A nanobody against an actinomycete monooxygenase, edit by edit

The starting design is a nanobody that sits across helices and a neighboring strand of an antibiotic biosynthesis monooxygenase from Actinomycetes. All structures and binding effects described here are predicted by computer, and none has been measured at the bench.

Target: MTEVSTVAVIIAKPGSSAEVERALRDLVEASHAEPGCLHYSLHRGLPDPNLFFTVEKWGSQGDLDAHLGSSHVAAALTAAGTLLAAPPNIMPAEPLTVGDPDKGVF

Starting binder, numbered sequentially: QVQLQESGGGLVEAGGSLRLSCLGSGLTEPFLWNGWFRQAPGKEREFVASIVWRSGKTNYADSVKGRFTISRDNAKNTVYLQMSSLKPEDTAVYYCAGLGGSEGGVWGQGTQVTVSS

The predicted pose of the binder on its target:
């Protein structure tokens, strides 16, 4: 099974960042309960606090598919969908292992 | 550029059926996730159904389980929502969505469904 990394970019409309963050925090908590979730962290942009992104690691493509089809992803899209400046951008990727494993692997 | 266009909406009597279509154009690769949302007058947009492209795994809002079915036809770049046993509370503008892929996420412009009692 090949691990899959994912970055998702989420941009809140001006004035909606607190509510979008709340929805994203709920999503993070539910995603950590998934057996295929190896990492799932939430980040807010420093120059633009309406920008959020997640850094994610899944045990396999099948585990990412299970996440995308989950009720908690559907709930997050319901709670935040009209509060976003654009639809979320979800970018699955292959991890490329290089350098010091304590710094180059997450 | 990627666009989604809904069709198939209209007026139908309670207990009736409709099939909505969501045609994708400009795609160079499939979306990771496709879904349907709806928005009734004076209400917030709500999730209806989704399908994960690779696995075919589906998810449905409780209010539509057993009555609605999401599906896709990759050869036609089309996602469908088959609606059965329609109720007046299903009256809404229905929007399709695609997330992921080369263009990021895309919303459609909506199609009206009206269920008369």
């Amino acid at each position: 099974m090949t691990e899959v990394s994912t970055v998702a970019v989420i941009i809140a409309k001006p004035g909606s960042s607190a509510e979008v963050e709340r929805a994203l925090r709920d999503l993070v908590e539910a995603s950590h309960a998934e057996p295929g979730c190896l990492h799932y962290s939430l980040h807010r942009g420093l120059p633009d606090p309406n920008l959020f992104f997640t850094v994610e690691k899944w045990g396999s493509q099948g585990d990412l598919d299970a996440h995308l089809g989950s009720s908690h992803v559907a709930a997050a899209l319901t709670a935040a969908g009209t509060l976003l400046a654009a639809p979320p951008n979800i970018m699955p990727a292959e991890p490329l292992t290089v350098g010091d494993p304590d710094k180059g692997v997450f | 550029q990627v666009q989604l266009q809904e069709s198939g909406g209209g007026l139908v009597e309670a207990g009736g059926s409709l099939r909505l279509s969501c045609l994708g154009s400009g795609l160079t690769e499939p979306f990771l996730w496709n879904g349907w949302f709806r928005q009734a007058p004076g209400k917030e947009r709500e999730f209806v159904a989704s399908i994960v492209w690779r696995s075919g795994k589906t998810n449905y809002a409780d209010s539509v389980k057993g009555r609605f079915t999401i599906s896709r036809d990759n050869a036609k770049n089309t996602v469908y929502l088959q609606m059965s046993s329609l109720k007046p509370e299903d009256t809404a503008v229905y929007y399709c969505a695609g997330l992921g892929g080369s263009e990021g996420g895309v919303w459609g412009q909506g199609t009206q469904v009206t269920v008369s009692s």

The binder's CDR1 residues Leu32 and Trp33 meet target Leu68, while Val52 and Arg54 in CDR2 rest against target Asp65. Leu99 in CDR3 lies on target Leu77, Pro88 and Ile90. The framework adds Phe37, Phe47, Arg45 and Trp107. Each mutant is compared with the parent, meaning the best design so far.

The first mutant has serine in place of Trp53 and arginine in place of Lys57, CDR2 residues with no steady target contact. The pair is predicted to boost binding and becomes the parent. Arg57 now reaches target Ala66 while Ser53 stays clear, though the edits cannot be credited separately.

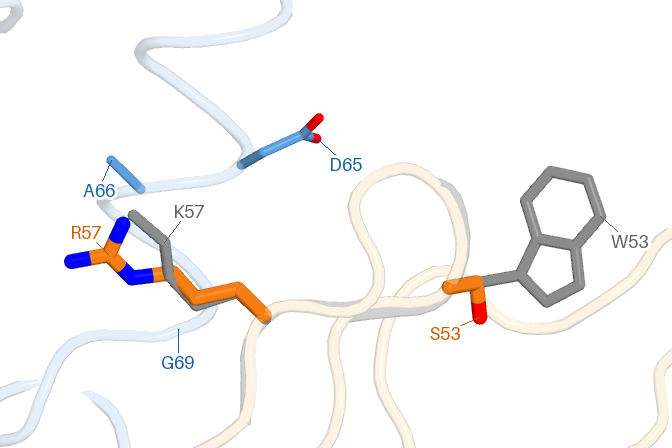
Arginine in place of Lys57 and serine in place of Trp53 near target Asp65, Ala66 and Gly69, with old side chains gray, new ones orange and target residues blue. These views use one predicted model apiece and draw its polar contacts as dashes; only those that persist from model to model count as bonds in the text.

Next comes glycine in place of Asn59, a CDR2 residue that grazes target Gly69, Ser70, Ser71 and Ala74. This is predicted to be damaging. Glycine makes no steady contact, suggesting that even a light touch here is worth something.

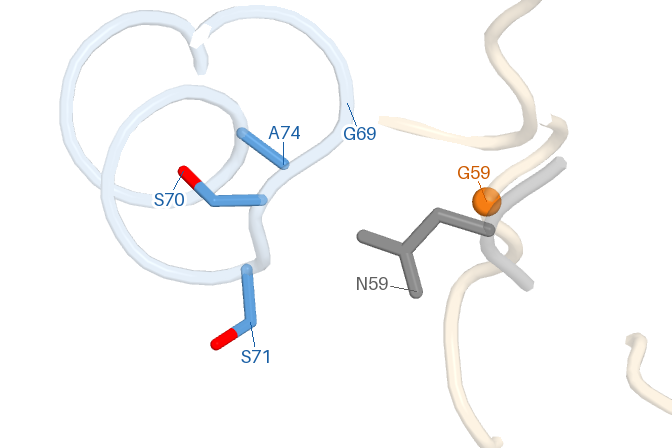
Glycine in place of Asn59, with target Gly69, Ser70, Ser71 and Ala74.

In CDR1, aspartate goes in place of Leu32, which rests on target Pro92. The edit is predicted to diminish binding, even though binder Asn59 gains a hydrogen bond to the backbone of target Gly69. Asp32 only brushes target Leu68 and Pro92, and a charge probably suits these nonpolar neighbors poorly.

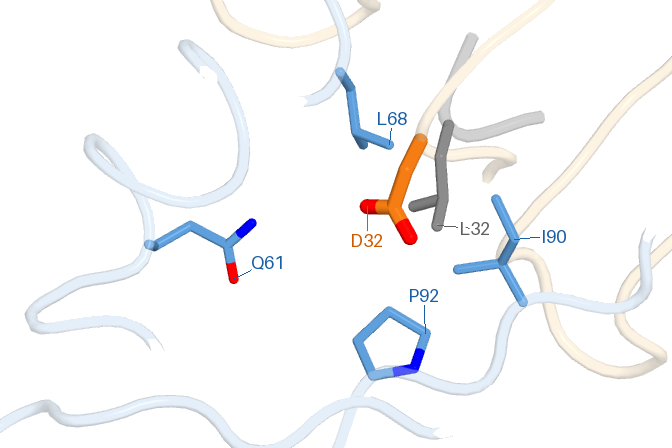
Aspartate in place of Leu32, with target Leu68, Ile90 and Pro92.

Another mutant combines proline in place of Arg54 with isoleucine in place of Gly105. Arg54 lies against target Gln61 and forms a salt bridge with Asp65, while Gly105 in CDR3 skims target Pro87 and Pro88. The combination is predicted to be severely damaging, and no reliable binding arrangement emerges. Proline cannot keep the salt bridge and isoleucine may crowd the target's prolines, so either could be responsible.

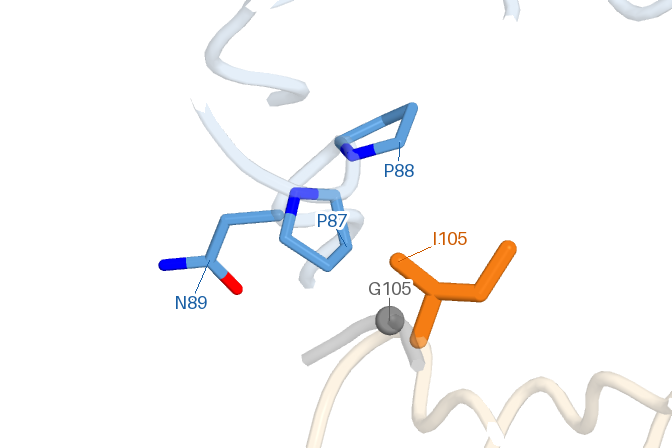
Isoleucine in place of Gly105, with target Pro87, Pro88 and Asn89.

Back in CDR1, valine in place of Leu32 alters the side chain touching target Pro92. It is predicted to be tolerated, with no real change, so the parent stays. Val32 leans on target Leu68 instead, and binder Phe47 gains a backbone hydrogen bond to target Thr78. Given the aspartate result, nonpolar character seems more important here than exact shape.

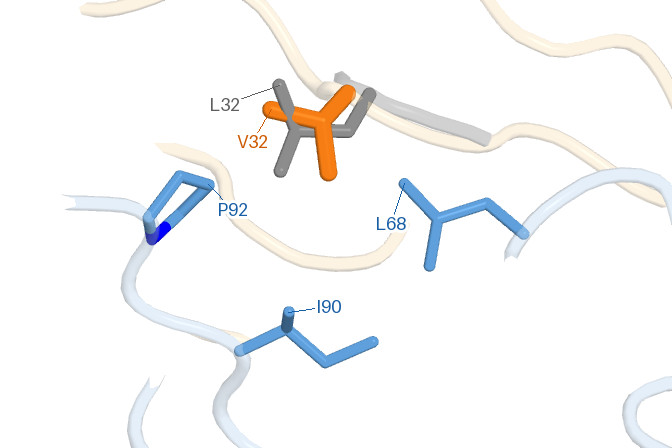
Valine in place of Leu32, with target Leu68, Ile90 and Pro92.

The next mutant has arginine in place of Ser55, which touches target Asp65, and leucine in place of both Gly101 and Gly105, which lightly meet target Ile90 and the Pro87–Pro88 pair respectively. Together they are predicted to diminish binding sharply. The model cannot place the binder with confidence. Replacing the glycines may crowd or stiffen CDR3, but Arg55 could also contribute.

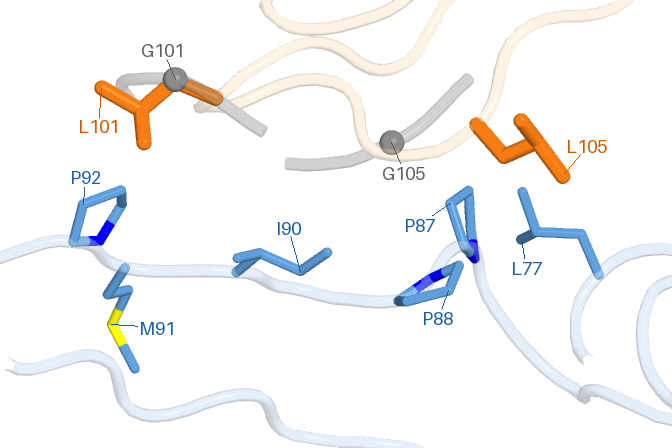
Leucines in place of Gly101 and Gly105, with target Pro87, Pro88, Ile90 and Pro92.

Now aspartate goes in place of Arg54, and threonine in place of both Ser55 and Leu99. The first two old residues contact target Asp65, and Leu99 covers target Leu77 and Ile90. This set is predicted to be damaging. Asp54 puts a negative charge near target Asp65, where the salt bridge was, while Thr55 keeps its contact. Thr99 hydrogen-bonds to the backbone of target Pro88 and Ile90 but leaves Leu77. Elsewhere, binder Trp107 gains target Ala86 and binder Arg45 loses Thr82. Repulsion and lost nonpolar packing plausibly outweigh the gains.

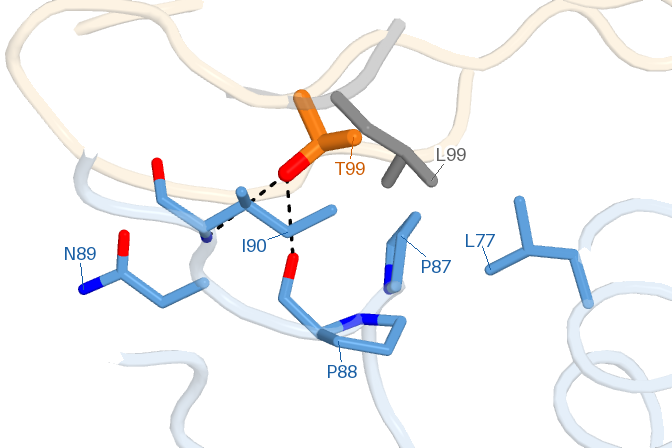
Threonine in place of Leu99, with target Leu77, Pro88 and Ile90.

Arginine in place of Ser55, beside target Asp65, returns with phenylalanine in place of Leu99 and asparagine in place of Gly100. Leu99 sits on target Leu77 and Ile90, and Gly100 just reaches Ile90. The mutant is predicted to be highly damaging and has no dependable position on the target. Extra bulk is a possible cause, since all three side chains grow.

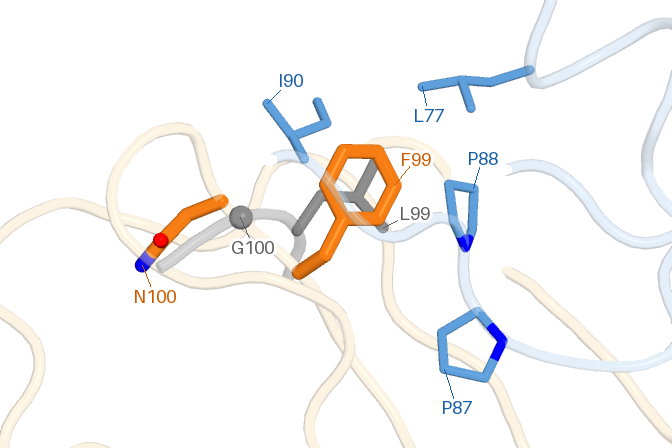
Phenylalanine in place of Leu99 and asparagine in place of Gly100, with target Leu77, Pro88 and Ile90.

Within CDR3, serine goes in place of Gly101, near target Ile90, and arginine in place of Gly105, near target Pro87 and Pro88. These edits are predicted to diminish binding greatly, leaving the complex uncertain. This is the third mutant to enlarge residue 105 and fare this way, hinting that space there is tight.

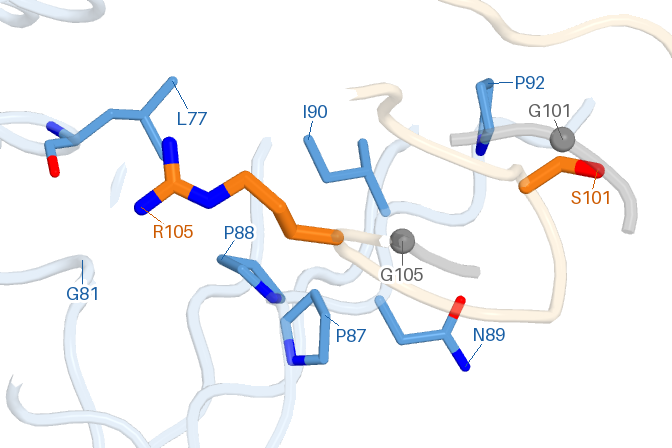
Arginine in place of Gly105 and serine in place of Gly101, laid onto the parent's pose, with target Pro87, Pro88 and Ile90.

The following mutant restores tryptophan in place of Ser53, which has no steady contact, and lysine in place of Arg57, which meets target Ala66. It also has methionine in place of Leu99, over target Leu77 and Ile90. The trio is predicted to be tolerated, about level with the parent, which is kept. Trp53 stays clear and Lys57 grazes target Ala66 and Gly69. Met99 keeps leucine's partners and adds Pro88, while binder Leu32 gains target Ile90. Flexible, nonpolar methionine appears to fit, and may offset the two reversions.

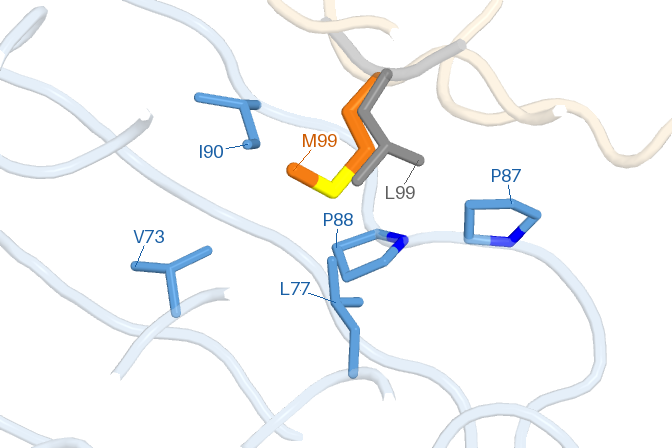
Methionine in place of Leu99, with target Leu77, Pro88 and Ile90.

Then comes leucine in place of Asn59, the residue in light contact with target Gly69 through Ser71 and Ala74. This single edit is predicted to boost binding greatly, and the mutant becomes the parent. Leu59 settles against target Ser71. A nonpolar side chain probably fits snugly here without the cost of pulling an amide away from water, offering packing that glycine cannot.

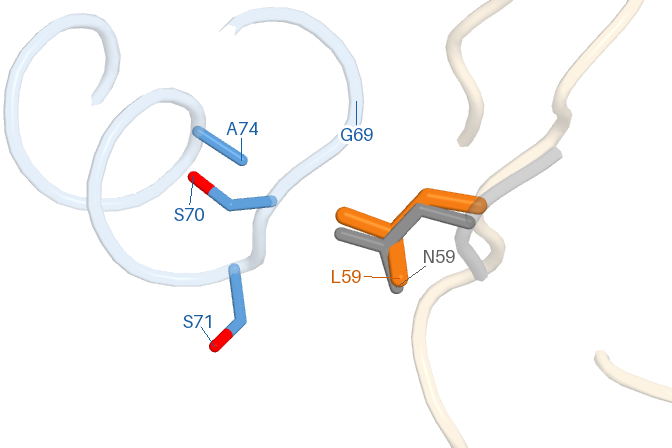
Leucine in place of Asn59, with target Gly69, Ser70, Ser71 and Ala74.

The next mutant has asparagine in place of Leu59, on target Ser71, tryptophan in place of the noncontacting Ser53, and methionine in place of Leu99, on target Leu77 and Ile90. It is predicted to be very damaging. Yet Asn59 hydrogen-bonds to the backbone of target Gly69 and Ser70, and Met99 adds target Pro87 and Pro88, with Trp53 still out of contact. Since Trp53 and Met99 appeared in a tolerated mutant, losing Leu59 is the likeliest cause.

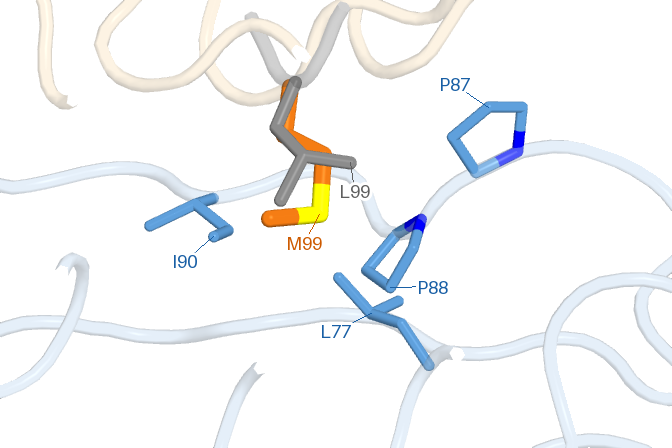
Methionine in place of Leu99, with target Leu77, Pro87, Pro88 and Ile90.

Alanine in place of Arg57, which touches target Ala66, now comes with serine in place of Gly101 and proline in place of Ser102, neither in steady contact in this parent. The combination is predicted to be advantageous and is carried forward. Ala57 and Pro102 make no steady contact, and Ser101 brushes target Asn89. Binder Leu32 gains target Leu68, while binder Ser55 loses Asp65. These contacts do not explain the gain, though proline might steady CDR3. Ser101's presence here also points to Arg105 as the trouble in their earlier pairing.

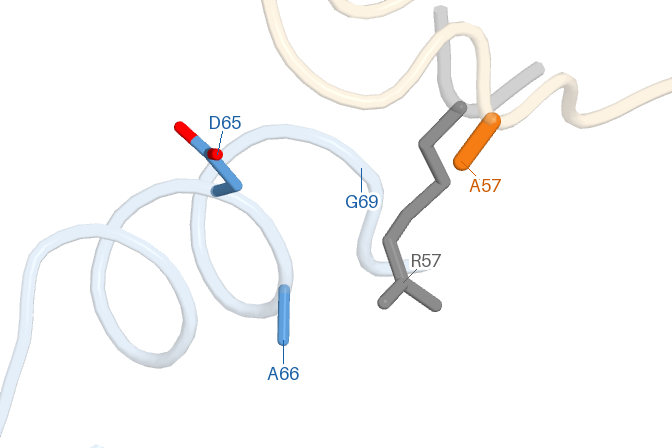
Alanine in place of Arg57, with target Asp65, Ala66 and Gly69.

Another CDR3 mutant has arginine in place of Leu99, lysine in place of Gly100 and phenylalanine in place of Gly105. The old residues cover target Leu77 and Ile90, graze Ile90, and graze Pro87 and Pro88, respectively. The edits are predicted to diminish binding steeply. The binder sits differently, with Arg99 hydrogen-bonding to the backbone of target Pro35, Phe105 against that proline, and Lys100 without a steady partner. The original nonpolar patch probably cannot accommodate this much charge and bulk.

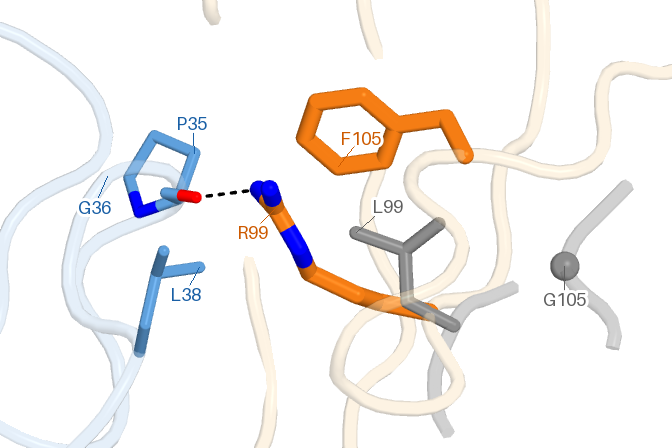
Arginine in place of Leu99 and phenylalanine in place of Gly105, with the parent laid onto the new pose beside target Pro35, Gly36 and Leu38.

Next, phenylalanine in place of Glu29 and lysine in place of Ala57 change residues without steady contacts, while asparagine in place of Leu59 changes the one on target Ser71. Heavy damage to binding is predicted. Phe29 stays clear, Lys57 skims target Ala66 and Gly69, and Asn59 again bonds to the backbone of target Gly69 and Ser70. Those hydrogen bonds seem a poor substitute for leucine's packing, though the other edits may contribute.

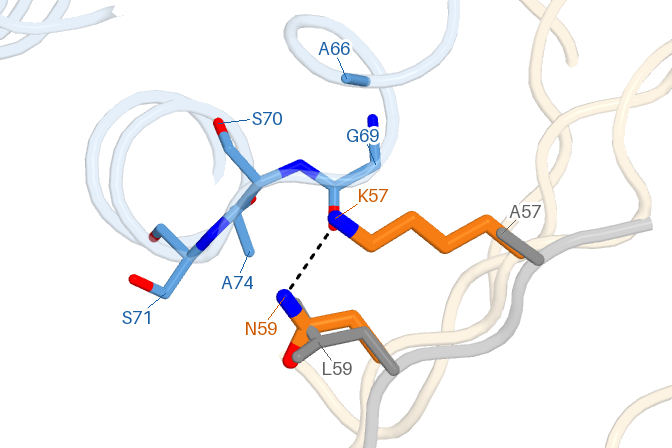
Asparagine in place of Leu59 and lysine in place of Ala57, with target Ala66, Gly69, Ser70 and Ser71.

A further mutant has glutamate in place of Leu59, arginine in place of Leu99 and glycine in place of Ser101. The leucines rest on target Ser71 and on Leu77 and Ile90, while the serine brushes Asn89. This is predicted to be severely damaging, and no trustworthy complex results. Putting charges at both leucine sites is the probable reason.

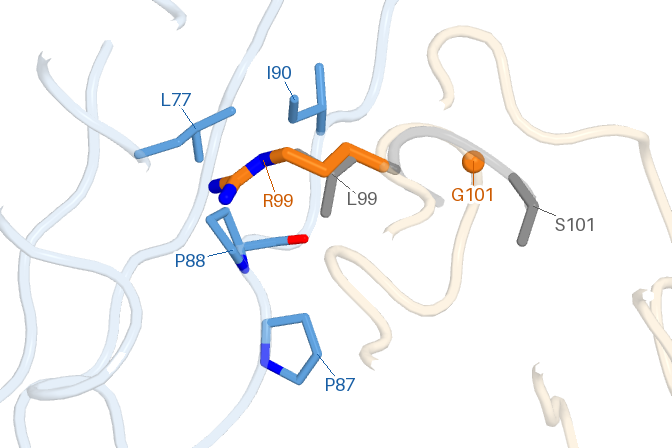
Arginine in place of Leu99 and glycine in place of Ser101, laid onto the parent's pose, with target Leu77, Pro88 and Ile90.

The best design overall is therefore the parent carrying Ser53, Ala57, Leu59, Ser101 and Pro102. It has a confidently modelled interface and is predicted to bind far better than the start.

Final binder: QVQLQESGGGLVEAGGSLRLSCLGSGLTEPFLWNGWFRQAPGKEREFVASIVSRSGATLYADSVKGRFTISRDNAKNTVYLQMSSLKPEDTAVYYCAGLGSPEGGVWGQGTQVTVSS

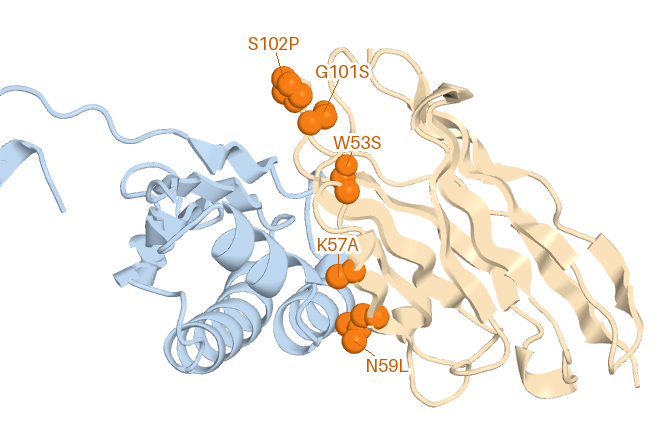
The final complex, with the target pale blue, the binder pale orange and side chains that differ from the start as orange spheres.

For this target, the predictions favor mostly nonpolar packing with a well-placed charge. The clearest preference is for binder Leu59 against target Ser71. Binder position 32 suits leucine or valine near target Leu68 and Pro92. Evidence from combined edits favors leucine or methionine at 99, over target Leu77 and Ile90, and arginine at 54, opposite target Asp65. Binder Trp33, Phe37, Arg45, Phe47, Val52 and Trp107 also carry the interface, although alternatives are untested.

The predictions discourage negative charge at binder positions 32 and 54, charge at 59 or 99, and trading either of those leucines for backbone hydrogen bonds. They also favor keeping Gly105 beside target Pro87 and Pro88, since every mutant with a larger residue there is predicted to bind much worse, though always in the company of other edits.